The binder covers a patch of the CRISPR-associated endoribonuclease Cas2 built around an exposed β-strand. A loop leads into that strand, a helix runs along one side, and on the other side lie a neighbouring strand and a second helix. The binder, a 65-residue miniprotein, lays its own strand alongside the target's and rests its second helix nearby.

Target sequence: MRVIVFFDLPVITPENRHNYSVFRKYLIKSGFIMQQKSVYSKLVLNLTNRDSIVKSIEKNKPPEGLVEVLTVTEKQYAKMEIIIGESKTEYLNTDERLVVL

Starting binder: SPTIFLVLDAPGDVAGLAAEFRSKMTTLRRNLEREGRLSPETEARLQRAERRFEEIIEELRREEQ

The predicted pose of the binder on its target:
Amino acid sequence: MRVIVFFDLPVITPENRHNYSVFRKYLIKSGFIMQQKSVYSKLVLNLTNRDSIVKSIEKNKPPEGLVEVLTVTEKQYAKMEIIIGESKTEYLNTDERLVVL
Amino acid sequence: SPTIFLVLDAPGDVAGLAAEFRSKMTTLRRNLEREGRLSPETEARLQRAERRFEEIIEELRREEQ
């Protein structure tokens, strides 16, 4: 199964942009892969592993914005990757475009 | 926490996923409005999330056939 994180965070103030960067770095450090801007995914093996990841995300979420965590089957993920993965090349090559200080 | 945090589980069918999302969004809007936290900026975030989710559902529904 896959855990997919969608987020929509404020980026107006320097503090907003810092919190964005911290959350993105947390996801990467936790083994998530960027699919596109503000869309990250991780392969999980079972519901216990998924519940642990969801609890970790909740504990590390930024102070403002929207964070959505969706669990899908691998079959569903393969179909969604066509939609969510079409722009990932630009984001995977440089994440500096996602951080404005 | 002012962060809106949603957890969604995709069961074995797309109708169940769509129903869960819509139910959670309805409850979320009601709670935010009651708490005075449904600003135009927050509403715009919710609308973007709904639009993306509808695209996901449409693709999953097409592939189930």

At the start, binder I4, L6, L8 and A10 form backbone hydrogen bonds along target G65 to T71. On the binder's second helix, R45 and R48 make salt bridges with target D8, while I56, E59 and L60 meet the target helix that carries Q76, M80 and I83.

All structures and binding outcomes here are computational estimates, and none has been measured. Each step makes one or more swaps in the parent, meaning the best design so far, and is compared with it.

## Step 1: L60F

What happens when L60, late in the binder's second helix, becomes phenylalanine?

Result: Predicted binding is sharply reduced, and the parent stays. Leucine rests against target Q76, K79 and M80. The variant cannot be placed reliably, so its contacts are unknown, but a rigid ring may be too bulky for this spot.

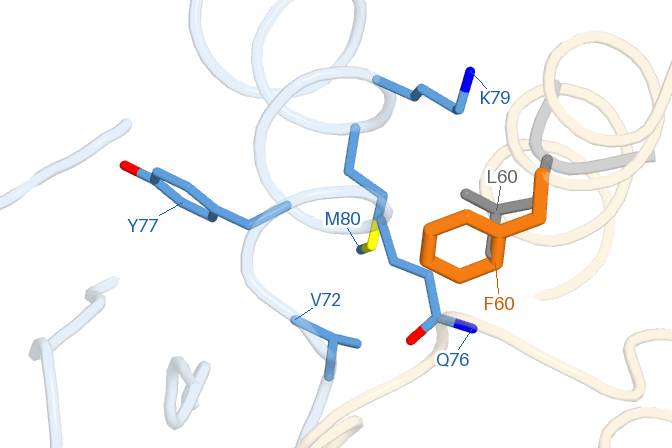
L60F overlaid on the parent's pose near target Q76, K79 and M80, with the old side chain gray, the new one orange and target residues blue, as in all the close-ups. Only one of the repeated predictions is pictured each time, with dashes for its possible hydrogen bonds; the text follows the consensus of the predictions, so the two can differ.

## Step 2: F53M

How does the same helix respond to F53M?

Result: Predicted binding is greatly improved, and this design becomes the parent. Phenylalanine has no stable contact with the target, and methionine only grazes target E68. Elsewhere, binder P11 meets target T71 and V72, and the backbone of binder A10 bonds to target Q76, though some strand and loop contacts are lost. Methionine's own contact hardly explains the gain; its flexibility may let helix and strand settle better.

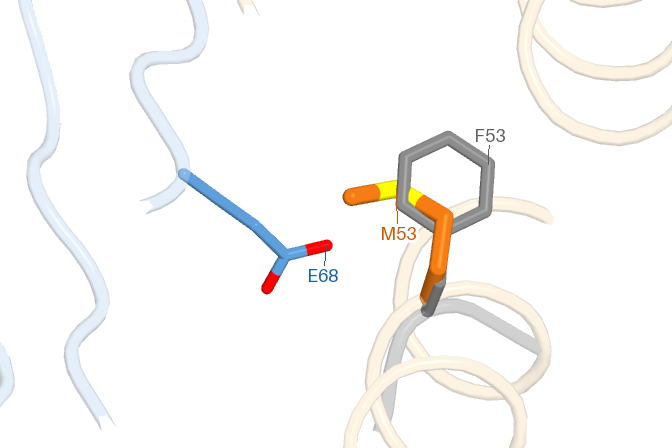
F53M beside target E68.

## Step 3: V14L

What does a slightly longer side chain, V14L, do in the binder's first helix?

Result: Predicted binding is strongly reduced, so valine stays. Valine makes no lasting target contact, whereas leucine brushes target Q76. Meanwhile binder L6 loses target L66 and binder R45 loses target G65, although binder A10 regains target V72. These distant changes suggest that the extra bulk disturbs how the binder sits.

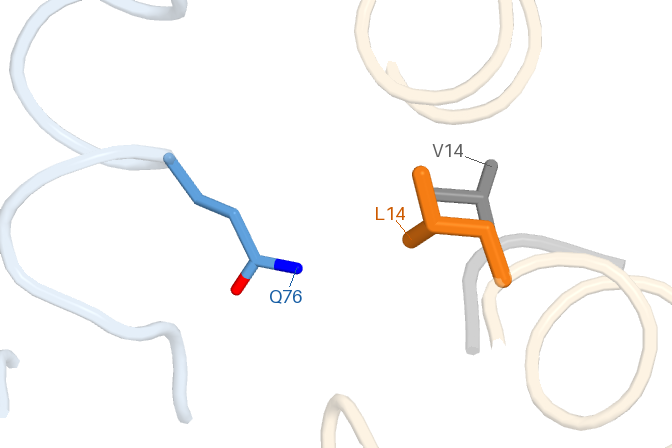
V14L beside target Q76.

## Step 4: V7I and E59R

What follows from pairing V7I in the binder's strand with E59R in its second helix?

Result: The pair reduces predicted binding and is dropped. Isoleucine meets target V54 just as valine does. Arginine keeps glutamate's contact with target I83 and adds a salt bridge to target E86. Other contacts come and go, including the loss of binder F5 against target K61. Neither swap can be blamed alone, but a new salt bridge evidently guarantees nothing.

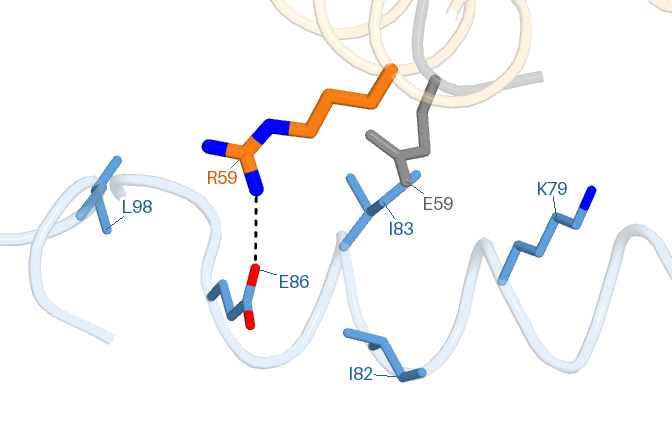
E59R near target K79, I83 and E86.

## Step 5: L60Y

How does tyrosine fare at binder position 60?

Result: Predicted binding is again heavily reduced, and leucine is retained. In this parent leucine lies against target Q76, while the tyrosine variant yields no trustworthy pose. Phenylalanine and tyrosine behave alike, which points to the ring, more than the hydroxyl, as the likely difficulty.

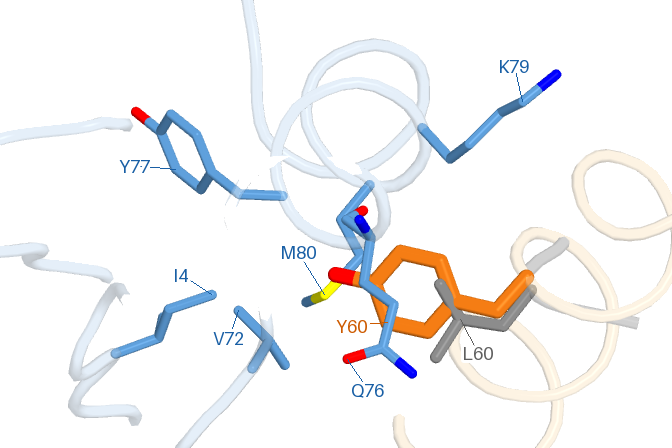
L60Y overlaid on the parent's pose near target V72, Q76 and M80.

## Step 6: P11R

What if P11, in the loop after the binder's strand, becomes arginine?

Result: Predicted binding is improved, and R11 is carried forward. Proline touches target T71, V72 and T73; arginine keeps these and also reaches target M1. Binder A49 gains target L66 as binder L6 lets go of it, and binder D9 loses its salt bridge to target R50 and its hydrogen bond to T71. The longer side chain plausibly covers enough extra surface to compensate.

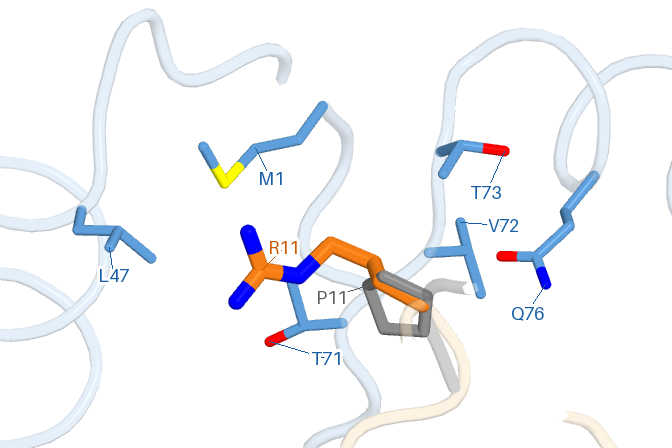
P11R among target M1, T71, V72 and T73.

## Step 7: E55R

Does reversing a charge in the binder's second helix, with E55R, matter?

Result: Predicted binding is essentially unchanged, and the parent stands. Glutamate lies against target I83, which arginine only skims. A hydrocarbon side chain offers neither charge a partner, which may explain the indifference.

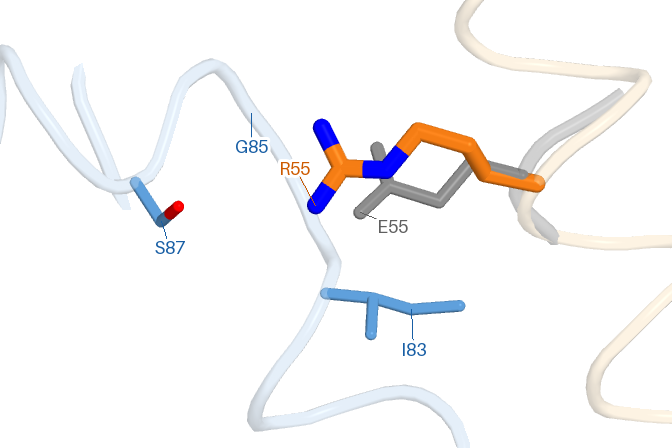
E55R near target I83, G85 and S87.

## Step 8: E59M

And what about removing the charge a turn further along, with E59M?

Result: The swap leaves predicted binding about the same and is not kept. Both side chains lean on target I83. Methionine looks like the better chemical match for isoleucine, but glutamate's methylene groups may already supply what this contact can offer.

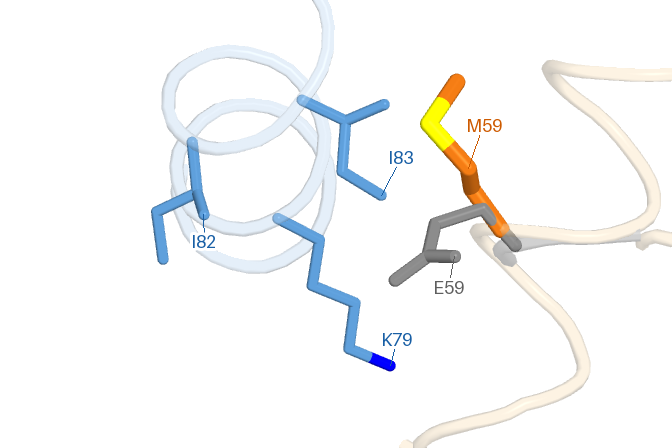
E59M near target K79, I82 and I83.

## Step 9: T3S and L8F

What comes of making T3S and L8F, toward opposite ends of the binder's strand?

Result: Together they improve predicted binding, and both enter the parent. Threonine touches target K61 and E64 and bonds to the backbone from P62 to E64. Serine keeps the P62 bond, touches P63 and hydrogen-bonds to K61, while binder S1 now meets target E64 and binder P2 pairs with the backbone of target G65.

Phenylalanine preserves leucine's backbone bonds to target V69 and T71 and adds contact with target E68. A smaller residue may let the strand pair further, and a ring may cover more surface, but their shares cannot be separated.

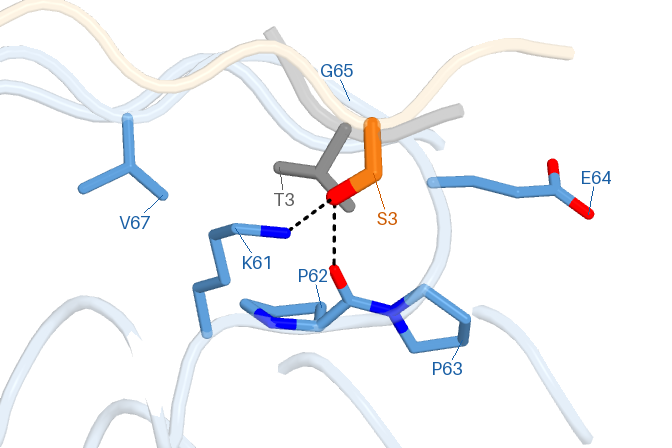
T3S beside the target loop from K61 to G65.

## Step 10: E55R

Does E55R behave differently in this parent?

Result: There is no real change in predicted binding, so E55 remains. Here glutamate has no consistent target contact, and arginine just reaches target I83. A salt bridge appears between binder R52 and target E68, without evident benefit.

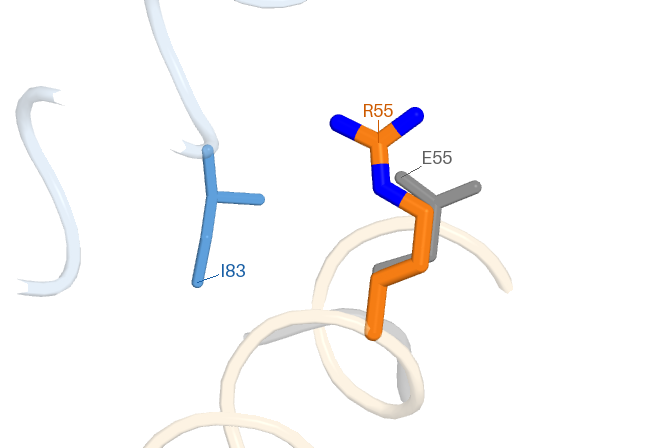
E55R beside target I83.

## Step 11: D9G

What happens when D9, at the end of the binder's strand, becomes glycine?

Result: Predicted binding is greatly reduced, and aspartate is kept. Aspartate sits against target T71, whereas glycine holds no contact and the binder shifts position. At the strand's other end, binder S1, P2 and S3 lose contacts with target E64, G65 and P63, respectively. Glycine allows the backbone much more freedom, so it may loosen the strand as a whole.

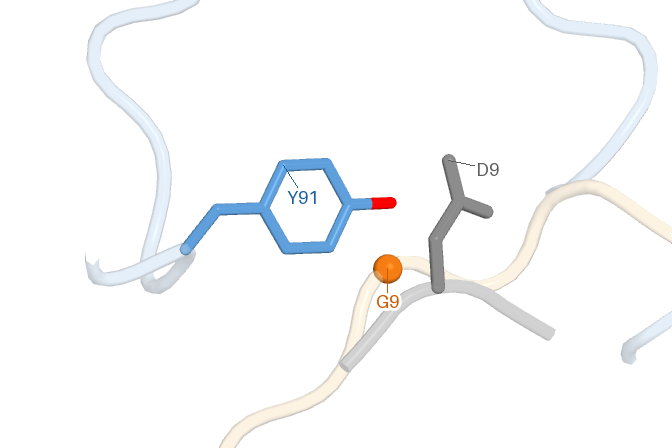
D9G with the parent overlaid on the variant's pose and target Y91 drawn.

## Step 12: E59M and E63Q

What is the effect of removing acidic groups at the binder's far end with E59M and E63Q?

Result: Predicted binding is effectively unchanged, and neither swap is adopted. Methionine extends position 59's contact from target I83 to K79 and M80. Glutamine, in the tail, meets target Q76 and K79, where glutamate has no settled contact. Extra touching at this rim seems to be worth little.

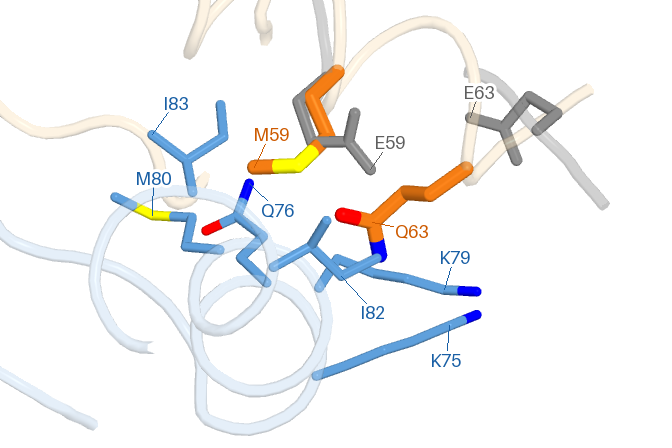
E59M and E63Q along target Q76, K79, M80 and I83.

## Step 13: S3D

How does an acid fare at the start of the binder's strand, with S3D?

Result: Predicted binding is steeply reduced; serine stays. Its hydrogen bonds go to target K61 and the backbone of P62, and the variant has no dependable pose to compare. Aspartate might seem a good partner for lysine. However, unlike serine and threonine, it has no hydroxyl to donate to a backbone carbonyl, and nearby target E64 may repel it.

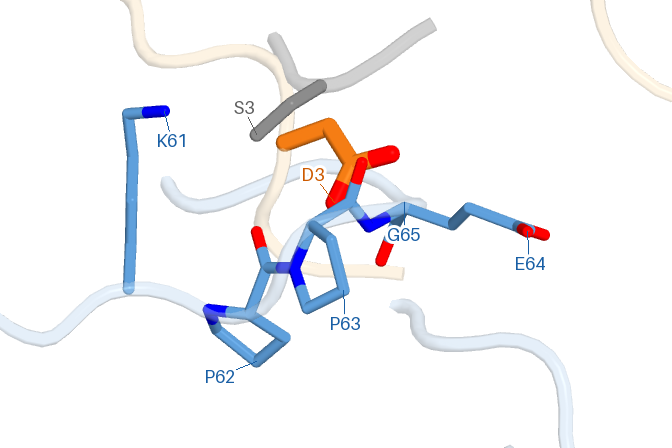
S3D overlaid on the parent's pose beside target K61, P62, P63 and E64.

## Step 14: T42V and E59M

What do T42V and E59M, both in the binder's second helix, do together?

Result: Predicted binding stays level, and the parent is retained. Neither threonine nor the similarly shaped valine engages the target at position 42. Methionine adds target K79 to the existing I83 contact, again with no apparent return.

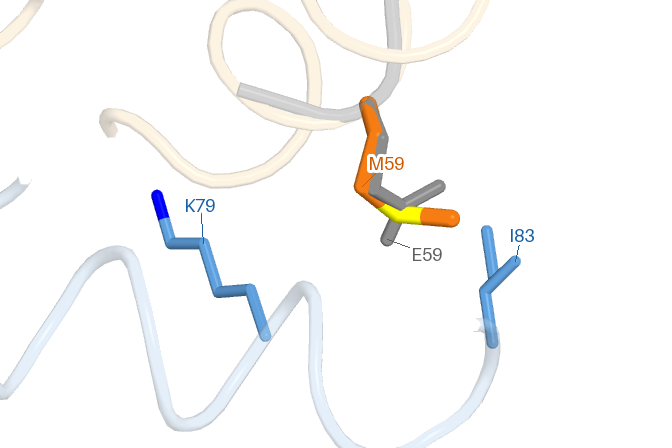
E59M beside target K79 and I83.

## Step 15: E59M

What does E59M do alone in the present parent?

Result: It leaves predicted binding practically unchanged and is set aside. Methionine touches target M80 as well as I83. Its neighbours vary from one model to the next, which suggests a loose surface contact instead of a defined pocket.

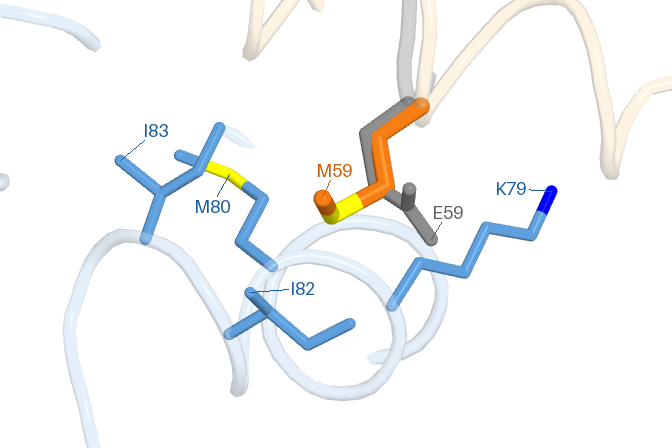
E59M near target K79, M80 and I83.

## Step 16: R11F and L17I

How does the binder respond to R11F in its loop combined with L17I in its first helix?

Result: Predicted binding is markedly reduced, and both swaps are discarded. Phenylalanine keeps arginine's partners and adds target L47, and binder D9 recovers its bonds to target R50 and T71. But isoleucine loses leucine's contact with target L70, and binder S1 leaves target E64. Isoleucine branches closer to the backbone and may fit the helix poorly, though the ring at 11 could also be responsible.

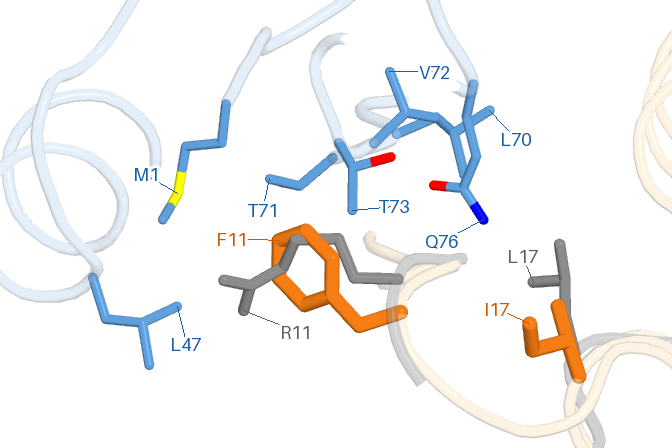
R11F and L17I with target M1, L47 and L70 to T73.

## Step 17: G16A and E55R

What changes when G16A, in the binder's first helix, accompanies E55R?

Result: Predicted binding is more or less unchanged, so the parent continues. Alanine generally suits helices better than glycine, but neither contacts the target here. Arginine again glances off target I83. Salt bridges form from binder R52 to target E68 and from binder E63 to target K75, perhaps too exposed to add much.

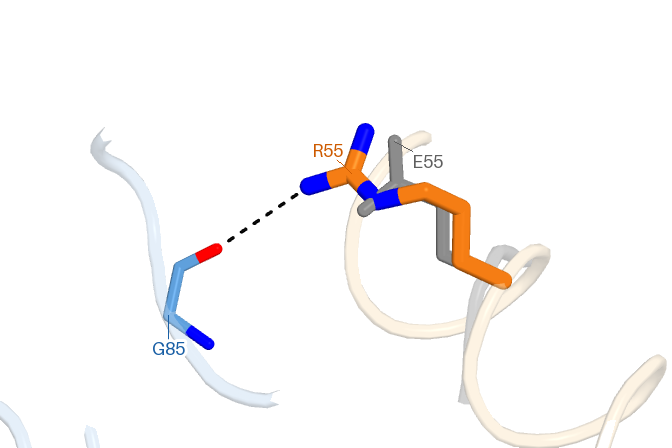
E55R near target G85.

## Step 18: E63Q

What does E63Q do by itself in the binder's tail?

Result: Predicted binding shows no appreciable change, and glutamate remains. Glutamine reaches target K79, where glutamate has no regular partner, and binder M53 picks up target L70. The tail is probably too mobile for its contact to count.

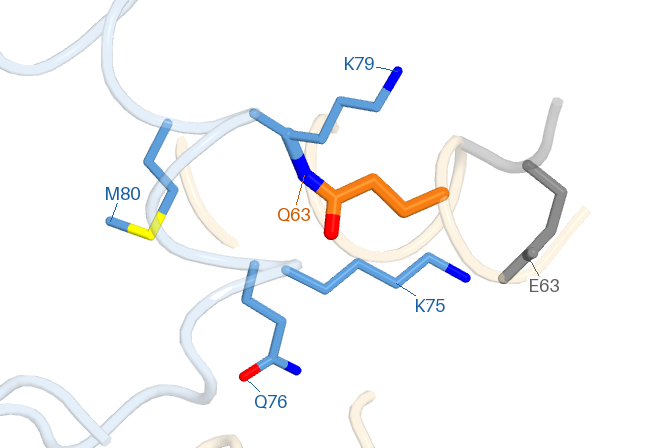
E63Q near target K75, Q76 and K79.

## Step 19: L6F and R45E

What happens with L6F in the middle of the binder's strand and R45E in its second helix?

Result: Predicted binding is severely reduced, and the parent is kept. Leucine bonds through its backbone to target V67 and V69 and touches E68. Arginine forms a salt bridge and a hydrogen bond with target D8 and lies against G65 and L66. The variant has no credible pose. Glutamate would face a like charge, and phenylalanine might crowd the paired strands; either or both could account for the loss.

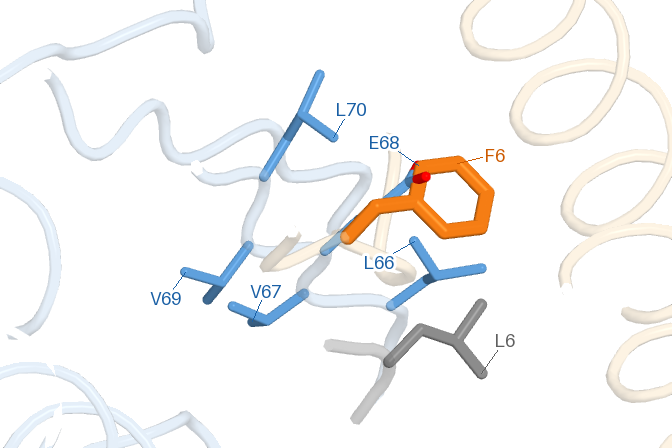
L6F overlaid on the parent's pose along target L66 to L70.

## What this target asks of a binder

The best design is the one from step 9, carrying T3S, L8F, P11R and F53M. Its predicted binding is greatly improved over the start, and its interface is modelled with confidence.

Final binder: SPSIFLVFDARGDVAGLAAEFRSKMTTLRRNLEREGRLSPETEARLQRAERRMEEIIEELRREEQ

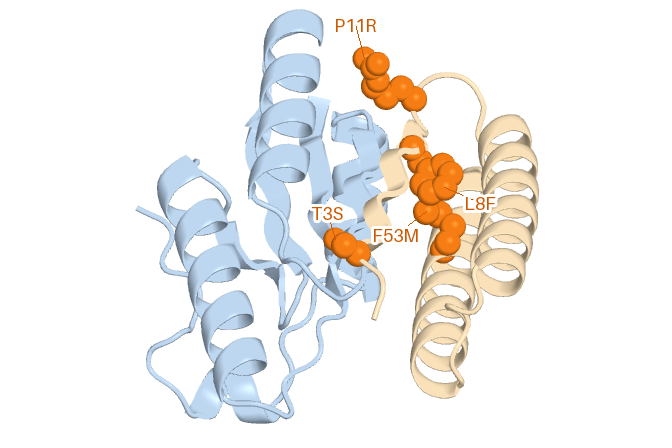
The final complex, with the target pale blue, the binder pale orange and the side chains that differ from the start shown as orange spheres.

The predictions favor a binder strand that pairs with target G65 to T71 through the backbone of binder positions 2, 4, 6, 8 and 10. Its hydrophobic F5 and V7 face the target helix bearing V54. They favor a small hydroxyl side chain at binder 3, beside target K61 and P62, with phenylalanine at 8, a combination assessed only together. At binder 11, arginine's reach to target M1 is preferred over proline.

In the binder's helices, the predictions favor flexible methionine over phenylalanine at 53, compact valine at 14, and leucine at 60 against target Q76 and M80. The best model also keeps binder R45 and R48 paired with target D8, and binder L17 and I56 against target L70, though these were not varied alone.

The predictions argue against aromatic rings at binder 60, aspartate at 3, glycine at 9 and leucine at 14. V7I with E59R, R11F with L17I, and L6F with R45E are disfavored as pairs. Added contacts at the rim, from binder 55, 59 and 63, bring no predicted gain, so the models favor preserving the paired strand and the close fit around it.